The target is the fibronectin type-III domain-containing protein from Xiphophorus maculatus.

Target sequence: GVKQVVTNLSVFNVTTSSLFVYWTKPKGNSSFYRVHWKGGRINDQINVSETSLTISNLTAGEQYTITVSAVAADKLTEGKSETVVIYTSK
Starting binder sequence: GDEEAERAFRRSAERPPEEPSPRSLALMARGGHSLLSRARDPEELEEIARQAARLQGYIYDHFDDRSADRVNELWIEAARRNSRRLERRRRQ

Predicted starting complex, target first:
Amino acid sequence: GVKQVVTNLSVFNVTTSSLFVYWTKPKGNSSFYRVHWKGGRINDQINVSETSLTISNLTAGEQYTITVSAVAADKLTEGKSETVVIYTSK
Amino acid sequence: GDEEAERAFRRSAERPPEEPSPRSLALMARGGHSLLSRARDPEELEEIARQAARLQGYIYDHFDDRSADRVNELWIEAARRNSRRLERRRRQ
């Protein structure tokens, strides 16, 4: 349910146009994770079933706010998100 | 490095142990730590981290939360440390 919060949201392999996001699943069962990223003119999201994602096609030297939330087994209930802020390489 | 543990980690990522045990957890933990620490480039680091992510679900399902948290923290620390090291090399 809505009590599920991803933890240990981490970013590495940051380049001028991409980055790798990794997190720890919350307690309980999740159907998938929603990953959202916003920076400059980019504001995108994707649903993934694993706890990691490579985000590509980013603008160099730009600040991105990356948010991950778990979506419960009913596919309608979204848990509280965890957020990290990172700059792509120049 | 730790060849036995590394092989156990990779095998487990493909097919998790049928019988979870403290020894199997220790081997997975050591193996992931070793592989993440020794990855030679960002692509290899990413591959190993994806394997760790797949194993994460299994570990939380079969072991107590404290042990699972400790393993995942170990892996995250190793990955972050090596990612910074690899980034420094690339910039030089």
């Amino acid at each position: 349910g809505v009590k599920q919060v991803v933890t240990n949201l981490s970013v590495f392999n940051v380049t001028t146009s991409s980055l790798f996001v990794y997190w720890t699943k919350p307690k309980g069962n999740s159907s998938f994770y929603r990953v959202h990223w916003k920076g400059g003119r980019i504001n995108d999201q994707i649903n993934v079933s694993e706890t990691s994602l490579t985000i590509s096609n980013l603008t160099a030297g730009e600040q991105y706010t990356i948010t991950v939330s778990a979506v419960a087994a009913d596919k309608l209930t979204e848990g509280k998100s965890e957020t990290v802020v990172i700059y792509t390489s120049k | 490095g730790d060849e036995e543990a590394e092989r156990a980690f990779r095998r487990s990522a493909e097919r998790p142990p049928e019988e979870p045990s403290p020894r199997s957890l220790a081997l997975m933990a050591r193996g992931g730590h070793s592989l993440l620490s020794r990855a030679r480039d960002p692509e290899e680091l990413e591959e190993i981290a994806r394997q760790a992510a797949r194993l994460q679900g299994y570990i939380y399902d079969h072991f107590d939360d404290r042990s699972a948290d400790r393993v995942n923290e170990l892996w995250i620390e190793a990955a972050r440390r090596n990612s910074r090291r690899l980034e420094r090399r690339r910039r030089q």

Both the structures and the binding outcomes here are computed, not measured: a model generated each interface, and a scoring step predicted its effect on binding.

## Step 1: A49W/I76A

The reference is the starting design. A49W/I76A likely makes a looser binder than the reference. Ala49, on the binder's helix 3, packs on the target's Phe12 and Phe20; Trp49 packs on Phe20 and Tyr22 instead. Ile76, on helix 4, packs on the target's Asn8 and Tyr22, and Ala76 keeps only Asn8. Nearby, binder Glu46 loses its hydrogen bond to the target's Thr54. One plausible reason is size: Trp may be too bulky for position 49, while Ala is too small to fill position 76. The starting design stays the reference.

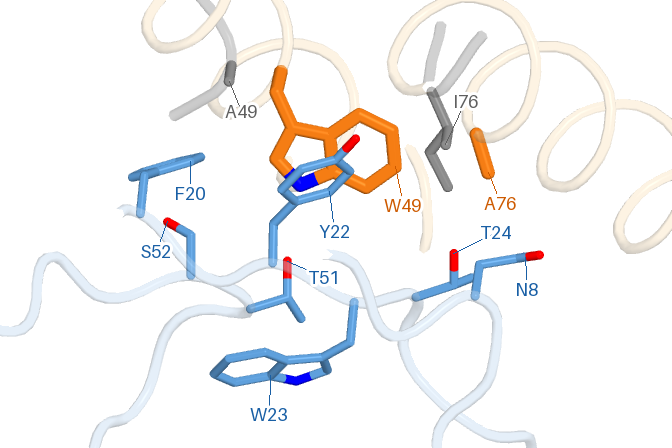
A49W/I76A beside the target's Asn8, Phe20 and Tyr22, with the old side chains in gray, the new ones in orange and the target's residues in blue. Throughout, dashed lines are the polar contacts of just the one model drawn; the text follows the consensus of the predictions, so the two can differ.

## Step 2: Y60Q/N72A

With Y60Q/N72A, the binder is predicted to grip the target better than the reference. Tyr60, on helix 3, packs on the target's Thr24. Gln60 keeps that contact and adds a hydrogen bond to the backbone of Lys25. Asn72, on helix 4, gives up a hydrogen bond to the target's Tyr22, and Ala72 packs on Asn8. Binder Gln56 also loses several hydrogen bonds, but binder Asp61 gains a salt bridge with Lys25. The added polar and charged contacts around Lys25 may outweigh the losses, though the two edits are not separated. Both are carried forward.

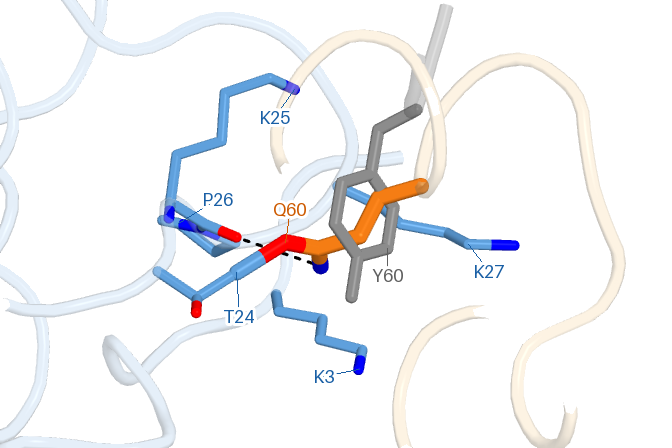
Y60Q beside the target's Thr24 and Lys25.

## Step 3: P42D/A52G/Q60R

P42D/A52G/Q60R appears to impair binding to the target badly, by prediction. All three residues are on helix 3. Pro42 makes a backbone hydrogen bond to the target's Asn13, Ala52 only grazes Tyr22, and Gln60 works at Thr24 and Lys25. The model does not settle on a placement for the edited binder, so its new contacts are unknown. Arg60 would bring positive charge towards the target's Lys25, which probably hurts, but the other two edits may share the blame. The reference is unchanged.

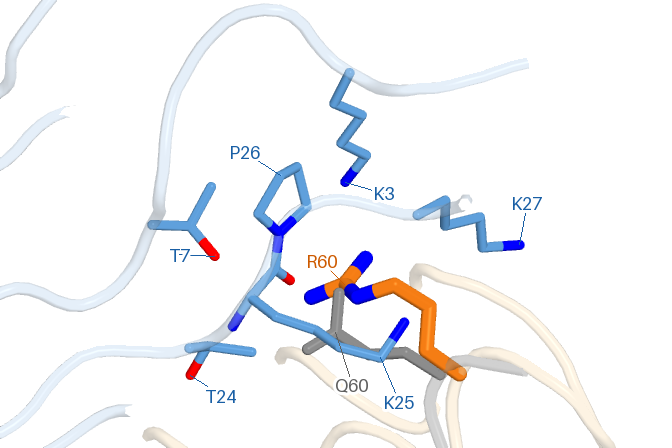
Q60R laid onto the earlier design's pose, near the target's Thr24, Lys25 and Lys27.

## Step 4: R50Q/D65E

R50Q/D65E likely makes a looser binder than the reference. Arg50, on helix 3, packs on the target's Phe20 and hydrogen-bonds to Thr54; Gln50 keeps the packing but not the hydrogen bond. Asp65, on helix 4, forms a salt bridge with the target's Lys27, and Glu65 holds no steady contact, although its charge is the same. The loss of these two polar links probably explains the result, without showing which matters more. The reference stays as it was.

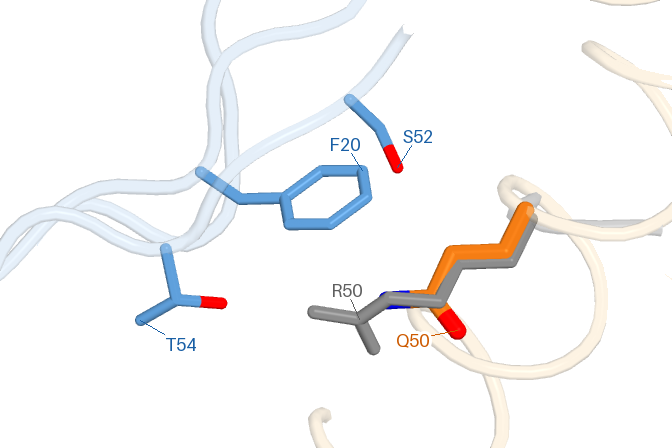
R50Q beside the target's Phe20 and Thr54.

## Step 5: R80S/S83V

With R80S/S83V, the binder is predicted to grip the target far worse than the reference. Both positions are on helix 4. Arg80 makes only slight contact with the target's Ser10 and Val11. Ser83 does more, packing on Phe12 and hydrogen-bonding to Asn13, including its backbone. No reliable pose emerges for the edited binder. Val83 has a side chain that cannot hydrogen-bond, so losing the link to Asn13 is a likely contributor. The reference does not change.

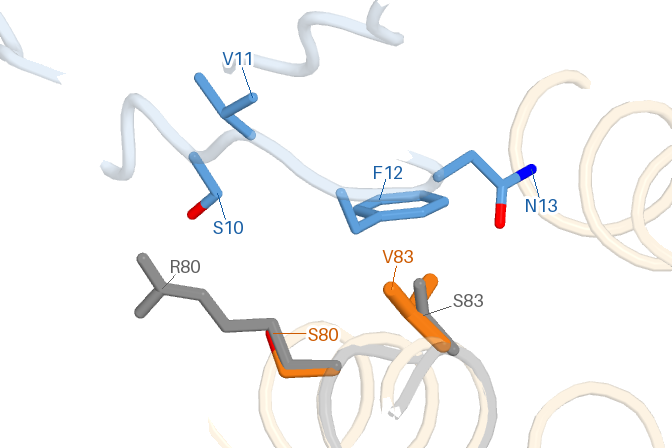
R80S/S83V laid onto the earlier design's pose, near the target's Ser10, Phe12 and Asn13.

## Step 6: A49T/R50L/R80V

A49T/R50L/R80V appears to impair binding to the target, by prediction. Thr49 keeps the packing of Ala49 on the target's Phe12 and Phe20 and adds Tyr22. Leu50 gives up both of Arg50's contacts, the packing on Phe20 and the hydrogen bond to Thr54, and just brushes Glu50 and Ser52. Val80 touches the target as lightly as Arg80 did. Binder Asp61 also loses its salt bridge with Lys25. Leu's nonpolar side chain cannot replace Arg50's hydrogen bond, which may be part of the cost. The reference is kept.

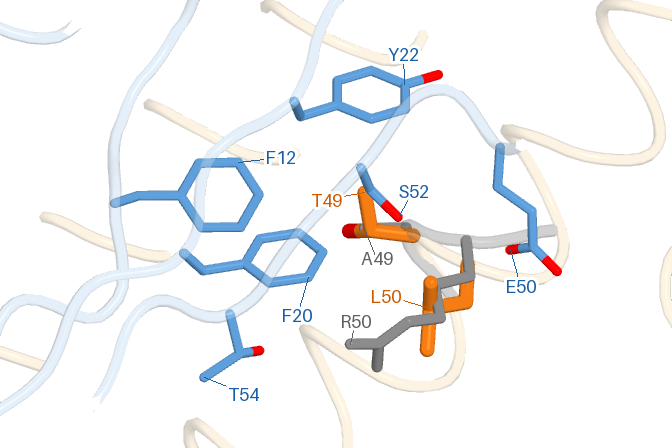
A49T/R50L beside the target's Phe12, Phe20, Tyr22 and Thr54.

## Step 7: A53P/D65E/E87A

A53P/D65E/E87A likely makes a looser binder than the reference. On helix 3, Pro53 packs on the target's Tyr22 just as Ala53 does. On helix 4, Glu65 weakens the salt bridge with Lys27 to a light touch, and Ala87 loses a marginal contact with Val14 and Ser89. Elsewhere, binder Asp61 drops its salt bridge with Lys25, and Glu46 its hydrogen bond to Thr54. Weaker charge pairing with the target's lysines is a reasonable suspect, but no single edit can be blamed. The reference remains.

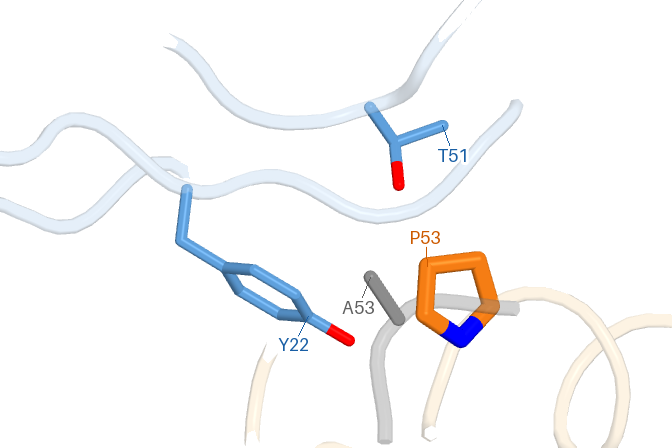
A53P beside the target's Tyr22 and Thr51.

## Step 8: A53M/Q60R/R80L

With A53M/Q60R/R80L, the binder is predicted to grip the target far worse than the reference. Met53 still packs on the target's Tyr22, and Leu80 packs on Phe12, where Arg80 made only slight contacts with Ser10 and Val11. The clear loss is at position 60: Arg60 scarcely touches Lys25 and Pro26, while Gln60 packs on Thr24 and hydrogen-bonds to Lys25's backbone. Like charges, Arg against Lys, probably disfavor this edit. The reference holds.

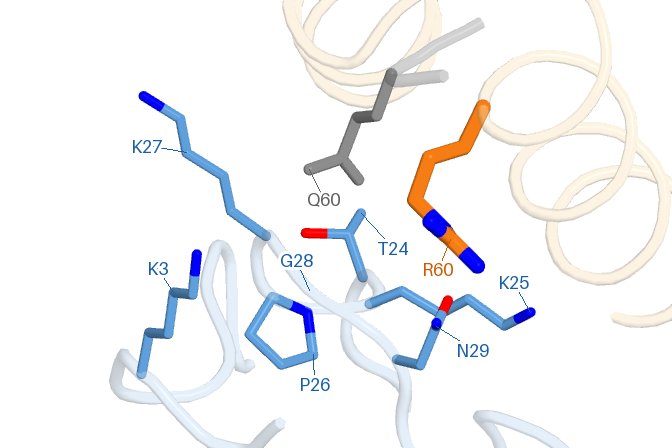
Q60R beside the target's Thr24, Lys25 and Pro26.

## Step 9: P42A/G57D/A79R

P42A/G57D/A79R appears to impair binding to the target severely, by prediction. Pro42, on helix 3, makes the backbone hydrogen bond to the target's Asn13; Gly57, on the same helix, grazes Lys25; Ala79, on helix 4, packs on Phe12. The edited binder has no dependable pose, so the new contacts cannot be read. Arg79 would put a long, charged side chain where a small nonpolar one meets an aromatic ring, a likely problem, though not an isolated one. The reference is unchanged.

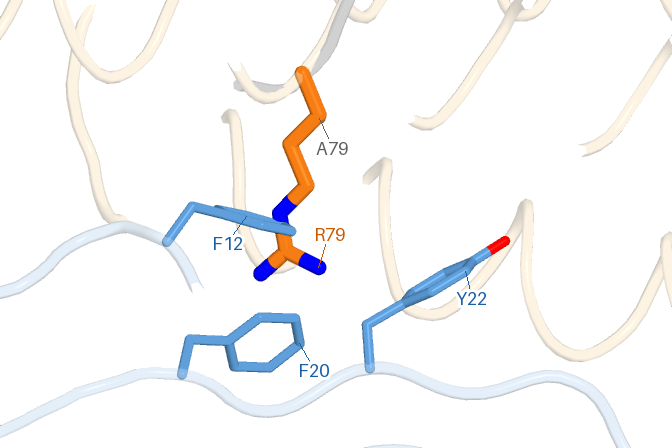
A79R laid onto the earlier design's pose, near the target's Phe12, Phe20 and Tyr22.

## Step 10: A53L/I76R

A53L/I76R likely makes a much looser binder than the reference. Leu53 keeps its packing on the target's Tyr22. Ile76 packs on Asn8, Ser10 and Tyr22, but Arg76 keeps only Ser10. Binder Asp61 also loses its salt bridge with Lys25. Replacing a nonpolar side chain with a charged one beside Tyr22 probably costs packing, although A53L may contribute. The reference stays in place.

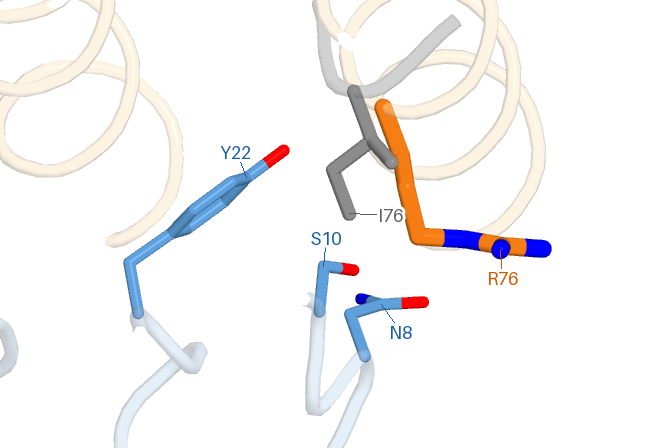
I76R beside the target's Asn8, Ser10 and Tyr22.

## Step 11: Q60Y/D61E/S83L

With Q60Y/D61E/S83L, the binder is predicted to grip the target far worse than the reference. Tyr60, the starting residue, now packs on the target's Lys25 but loses the hydrogen bond to its backbone. Glu61 keeps the charge of Asp61 yet not the salt bridge with Lys25. Leu83 still packs on Phe12 but loses the hydrogen bonds to Asn13. The whole pose shifts as well. Lost polar contacts are the likeliest common thread. The reference is retained.

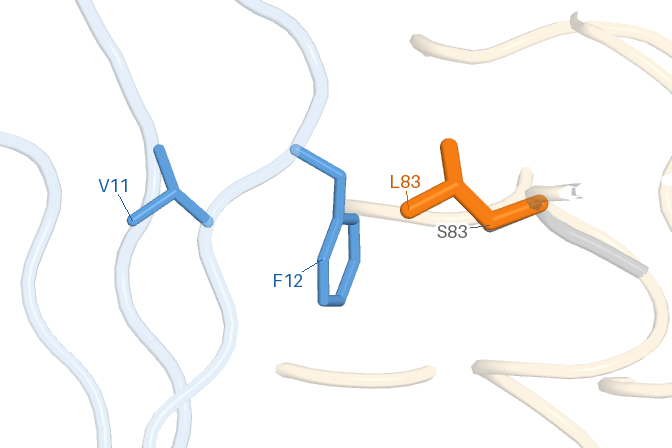
S83L in the new pose, with the old binder laid onto it, near the target's Val11 and Phe12.

## Step 12: P42Y/L45Q/D61L

P42Y/L45Q/D61L appears to impair binding to the target strongly, by prediction. These helix 3 residues meet different parts of the target: Pro42 bonds to Asn13 through its backbone, Leu45 packs on Phe12, and Asp61 pairs with Lys25. The model finds no trustworthy pose for the edited binder. Leu61 cannot form a salt bridge, and Gln45 is more polar than the Leu that faced Phe12; either could plausibly hurt. The reference does not move.

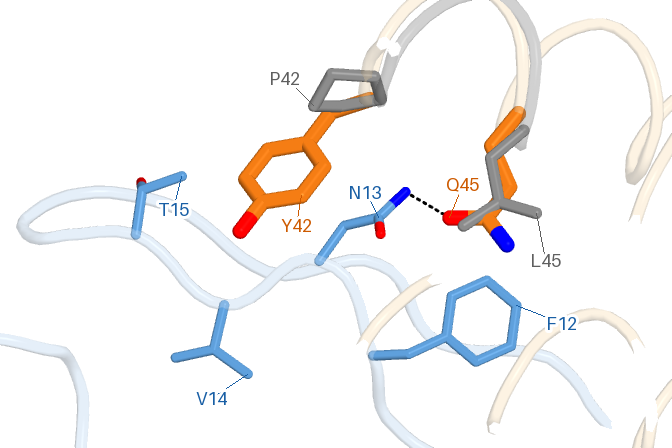
P42Y/L45Q near the target's Phe12 and Asn13.

## Step 13: R30E/D65E/R89L

R30E/D65E/R89L likely makes a tighter binder than the reference. Position 30, on helix 2, and position 89, on helix 4, have no steady target contact before or after. Glu65 loses Asp65's salt bridge with the target's Lys27, and binder Arg80 gains packing on Phe12. These contacts do not clearly explain the gain, and D65E also appeared in two weaker combinations. All three edits are carried forward.

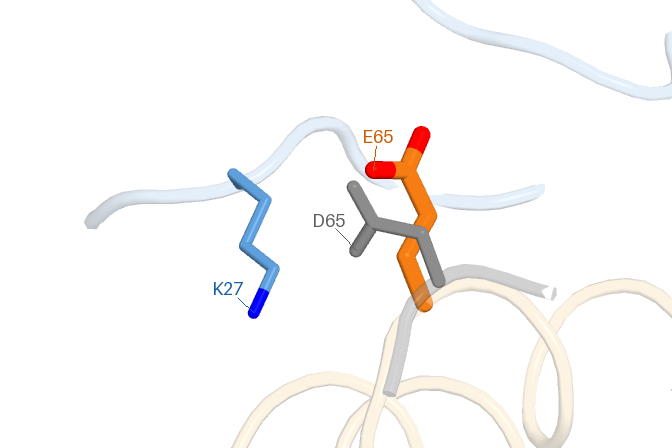
D65E beside the target's Lys27.

## Step 14: A49I/D61N

With A49I/D61N, the binder is predicted to grip the target far worse than the reference. Ile49 packs on the target's Phe12 and Phe20, as Ala49 does, and adds Tyr22. Asn61 loses the salt bridge with Lys25, while binder Glu65 gains one with Lys27. Binder Leu45 comes off Phe12, Arg54 loses its salt bridge with Glu50, and Ser83 its hydrogen bond to Asn13's backbone. Asn's lack of charge explains the loss at Lys25; Ile49's extra bulk may account for some of the rest. The reference persists.

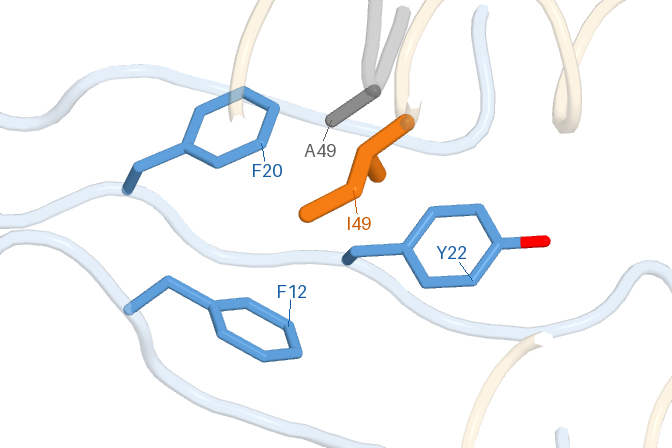
A49I beside the target's Phe12, Phe20 and Tyr22.

## Step 15: E46R/G57D/S83L

E46R/G57D/S83L appears to impair binding to the target greatly, by prediction. Glu46, on helix 3, hydrogen-bonds to the target's Asn13 and Thr54 and packs on Phe20. Gly57 barely reaches Lys25, and Ser83 serves Phe12 and Asn13. The edited binder's pose is too uncertain to interpret. Arg46 reverses the charge at a well-used position, and Leu83 cannot hydrogen-bond through its side chain; both probably count against the design. The reference is the same as before.

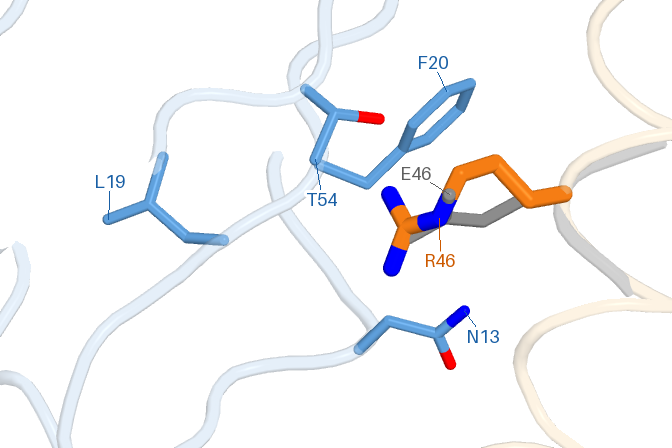
E46R laid onto the earlier design's pose, near the target's Asn13, Phe20 and Thr54.

## Step 16: H33E/I76V/S83D

H33E/I76V/S83D likely makes a tighter binder than the reference. His33, on helix 2, has no steady target contact, nor does Glu33. Val76 still packs on the target's Asn8 and Tyr22, though not Ser10. Asp83 keeps the packing on Phe12 and the hydrogen bond to Asn13's backbone. Binder Gln60 gains a hydrogen bond to Lys25, while Leu45 loses Phe12 and Glu46 loses Thr54. Val and Asp probably succeed by preserving the nonpolar and polar character of their positions, but the source of the gain is not isolated. All three edits are carried forward.

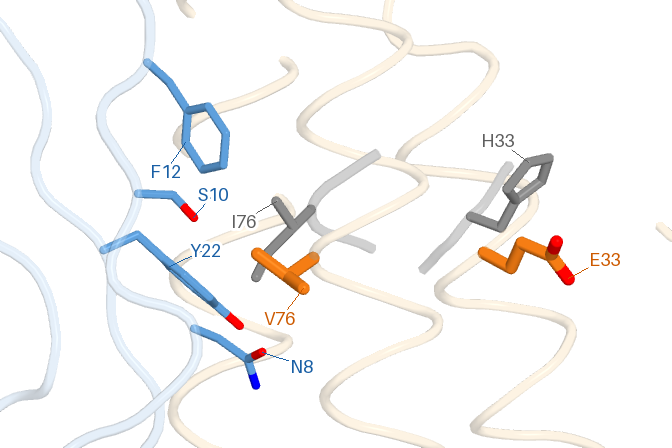
H33E/I76V near the target's Asn8, Ser10 and Tyr22.

## Step 17: E46L/R54L

With E46L/R54L, the binder is predicted to grip the target far worse than the reference. Glu46 hydrogen-bonds to the target's Asn13 and packs on Phe20, while Arg54, also on helix 3, only skims Glu50. The edited binder has no convincing pose. Leu46 cannot make Glu46's hydrogen bond, a probable part of the loss, with R54L as a possible partner. The reference stands.

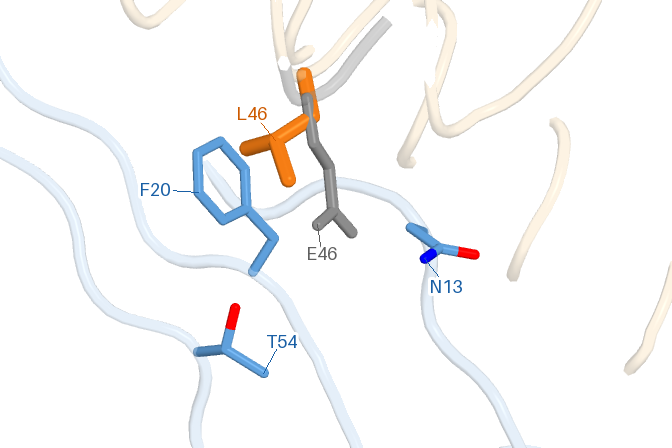
E46L laid onto the earlier design's pose, near the target's Asn13, Phe20 and Thr54.

## What this target wants from a binder

The best design overall is the one from step 16, predicted to bind far better than the start. It carries Y60Q, N72A, R30E, D65E, R89L, H33E, I76V and S83D.

Final binder sequence: GDEEAERAFRRSAERPPEEPSPRSLALMAEGGESLLSRARDPEELEEIARQAARLQGYIQDHFDERSADRVAELWVEAARRNDRRLERLRRQ

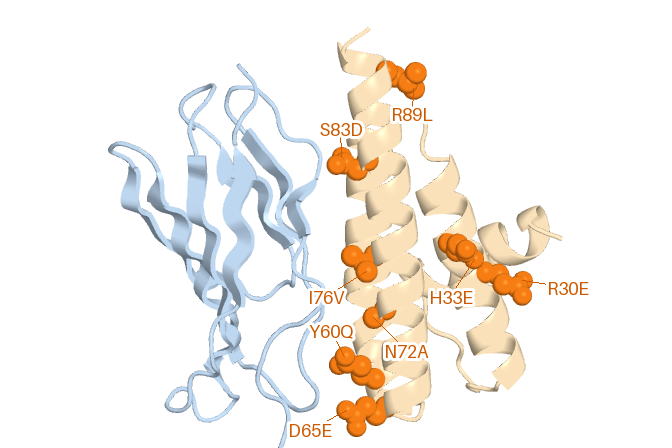
The whole final complex, with the target in pale blue, the binder in pale orange and the side chains that differ from the start as orange spheres.

The predictions favor two helices that share the work. Facing the target's Phe12, Phe20 and Tyr22, positions 49, 53 and 79 seem best left as small Ala: every larger replacement came in a weaker design, even when packing survived. Position 76 favors a mid-sized nonpolar side chain, Ile or Val, over Ala or Arg.

Around the target's Asn13, position 83 favors a small polar or acidic side chain, Ser or Asp, over Val or Leu. Glu46 is best kept, since neither Arg nor Leu fared well, and so is Pro42. Arg50 also looks useful for its reach to Phe20 and Thr54.

Near the target's Lys25 and Lys27, Gln60 and an acidic residue at 61 suit the positive surface. Asp61 looks better than Glu, Asn or Leu, and Arg at 60 is best avoided. Position 65 is less settled, because Glu appears in both weaker and stronger designs.

Every step combined edits, so these are leanings, not proofs. The gains that came with changes at positions 30, 33 and 89, away from the target, remain unexplained.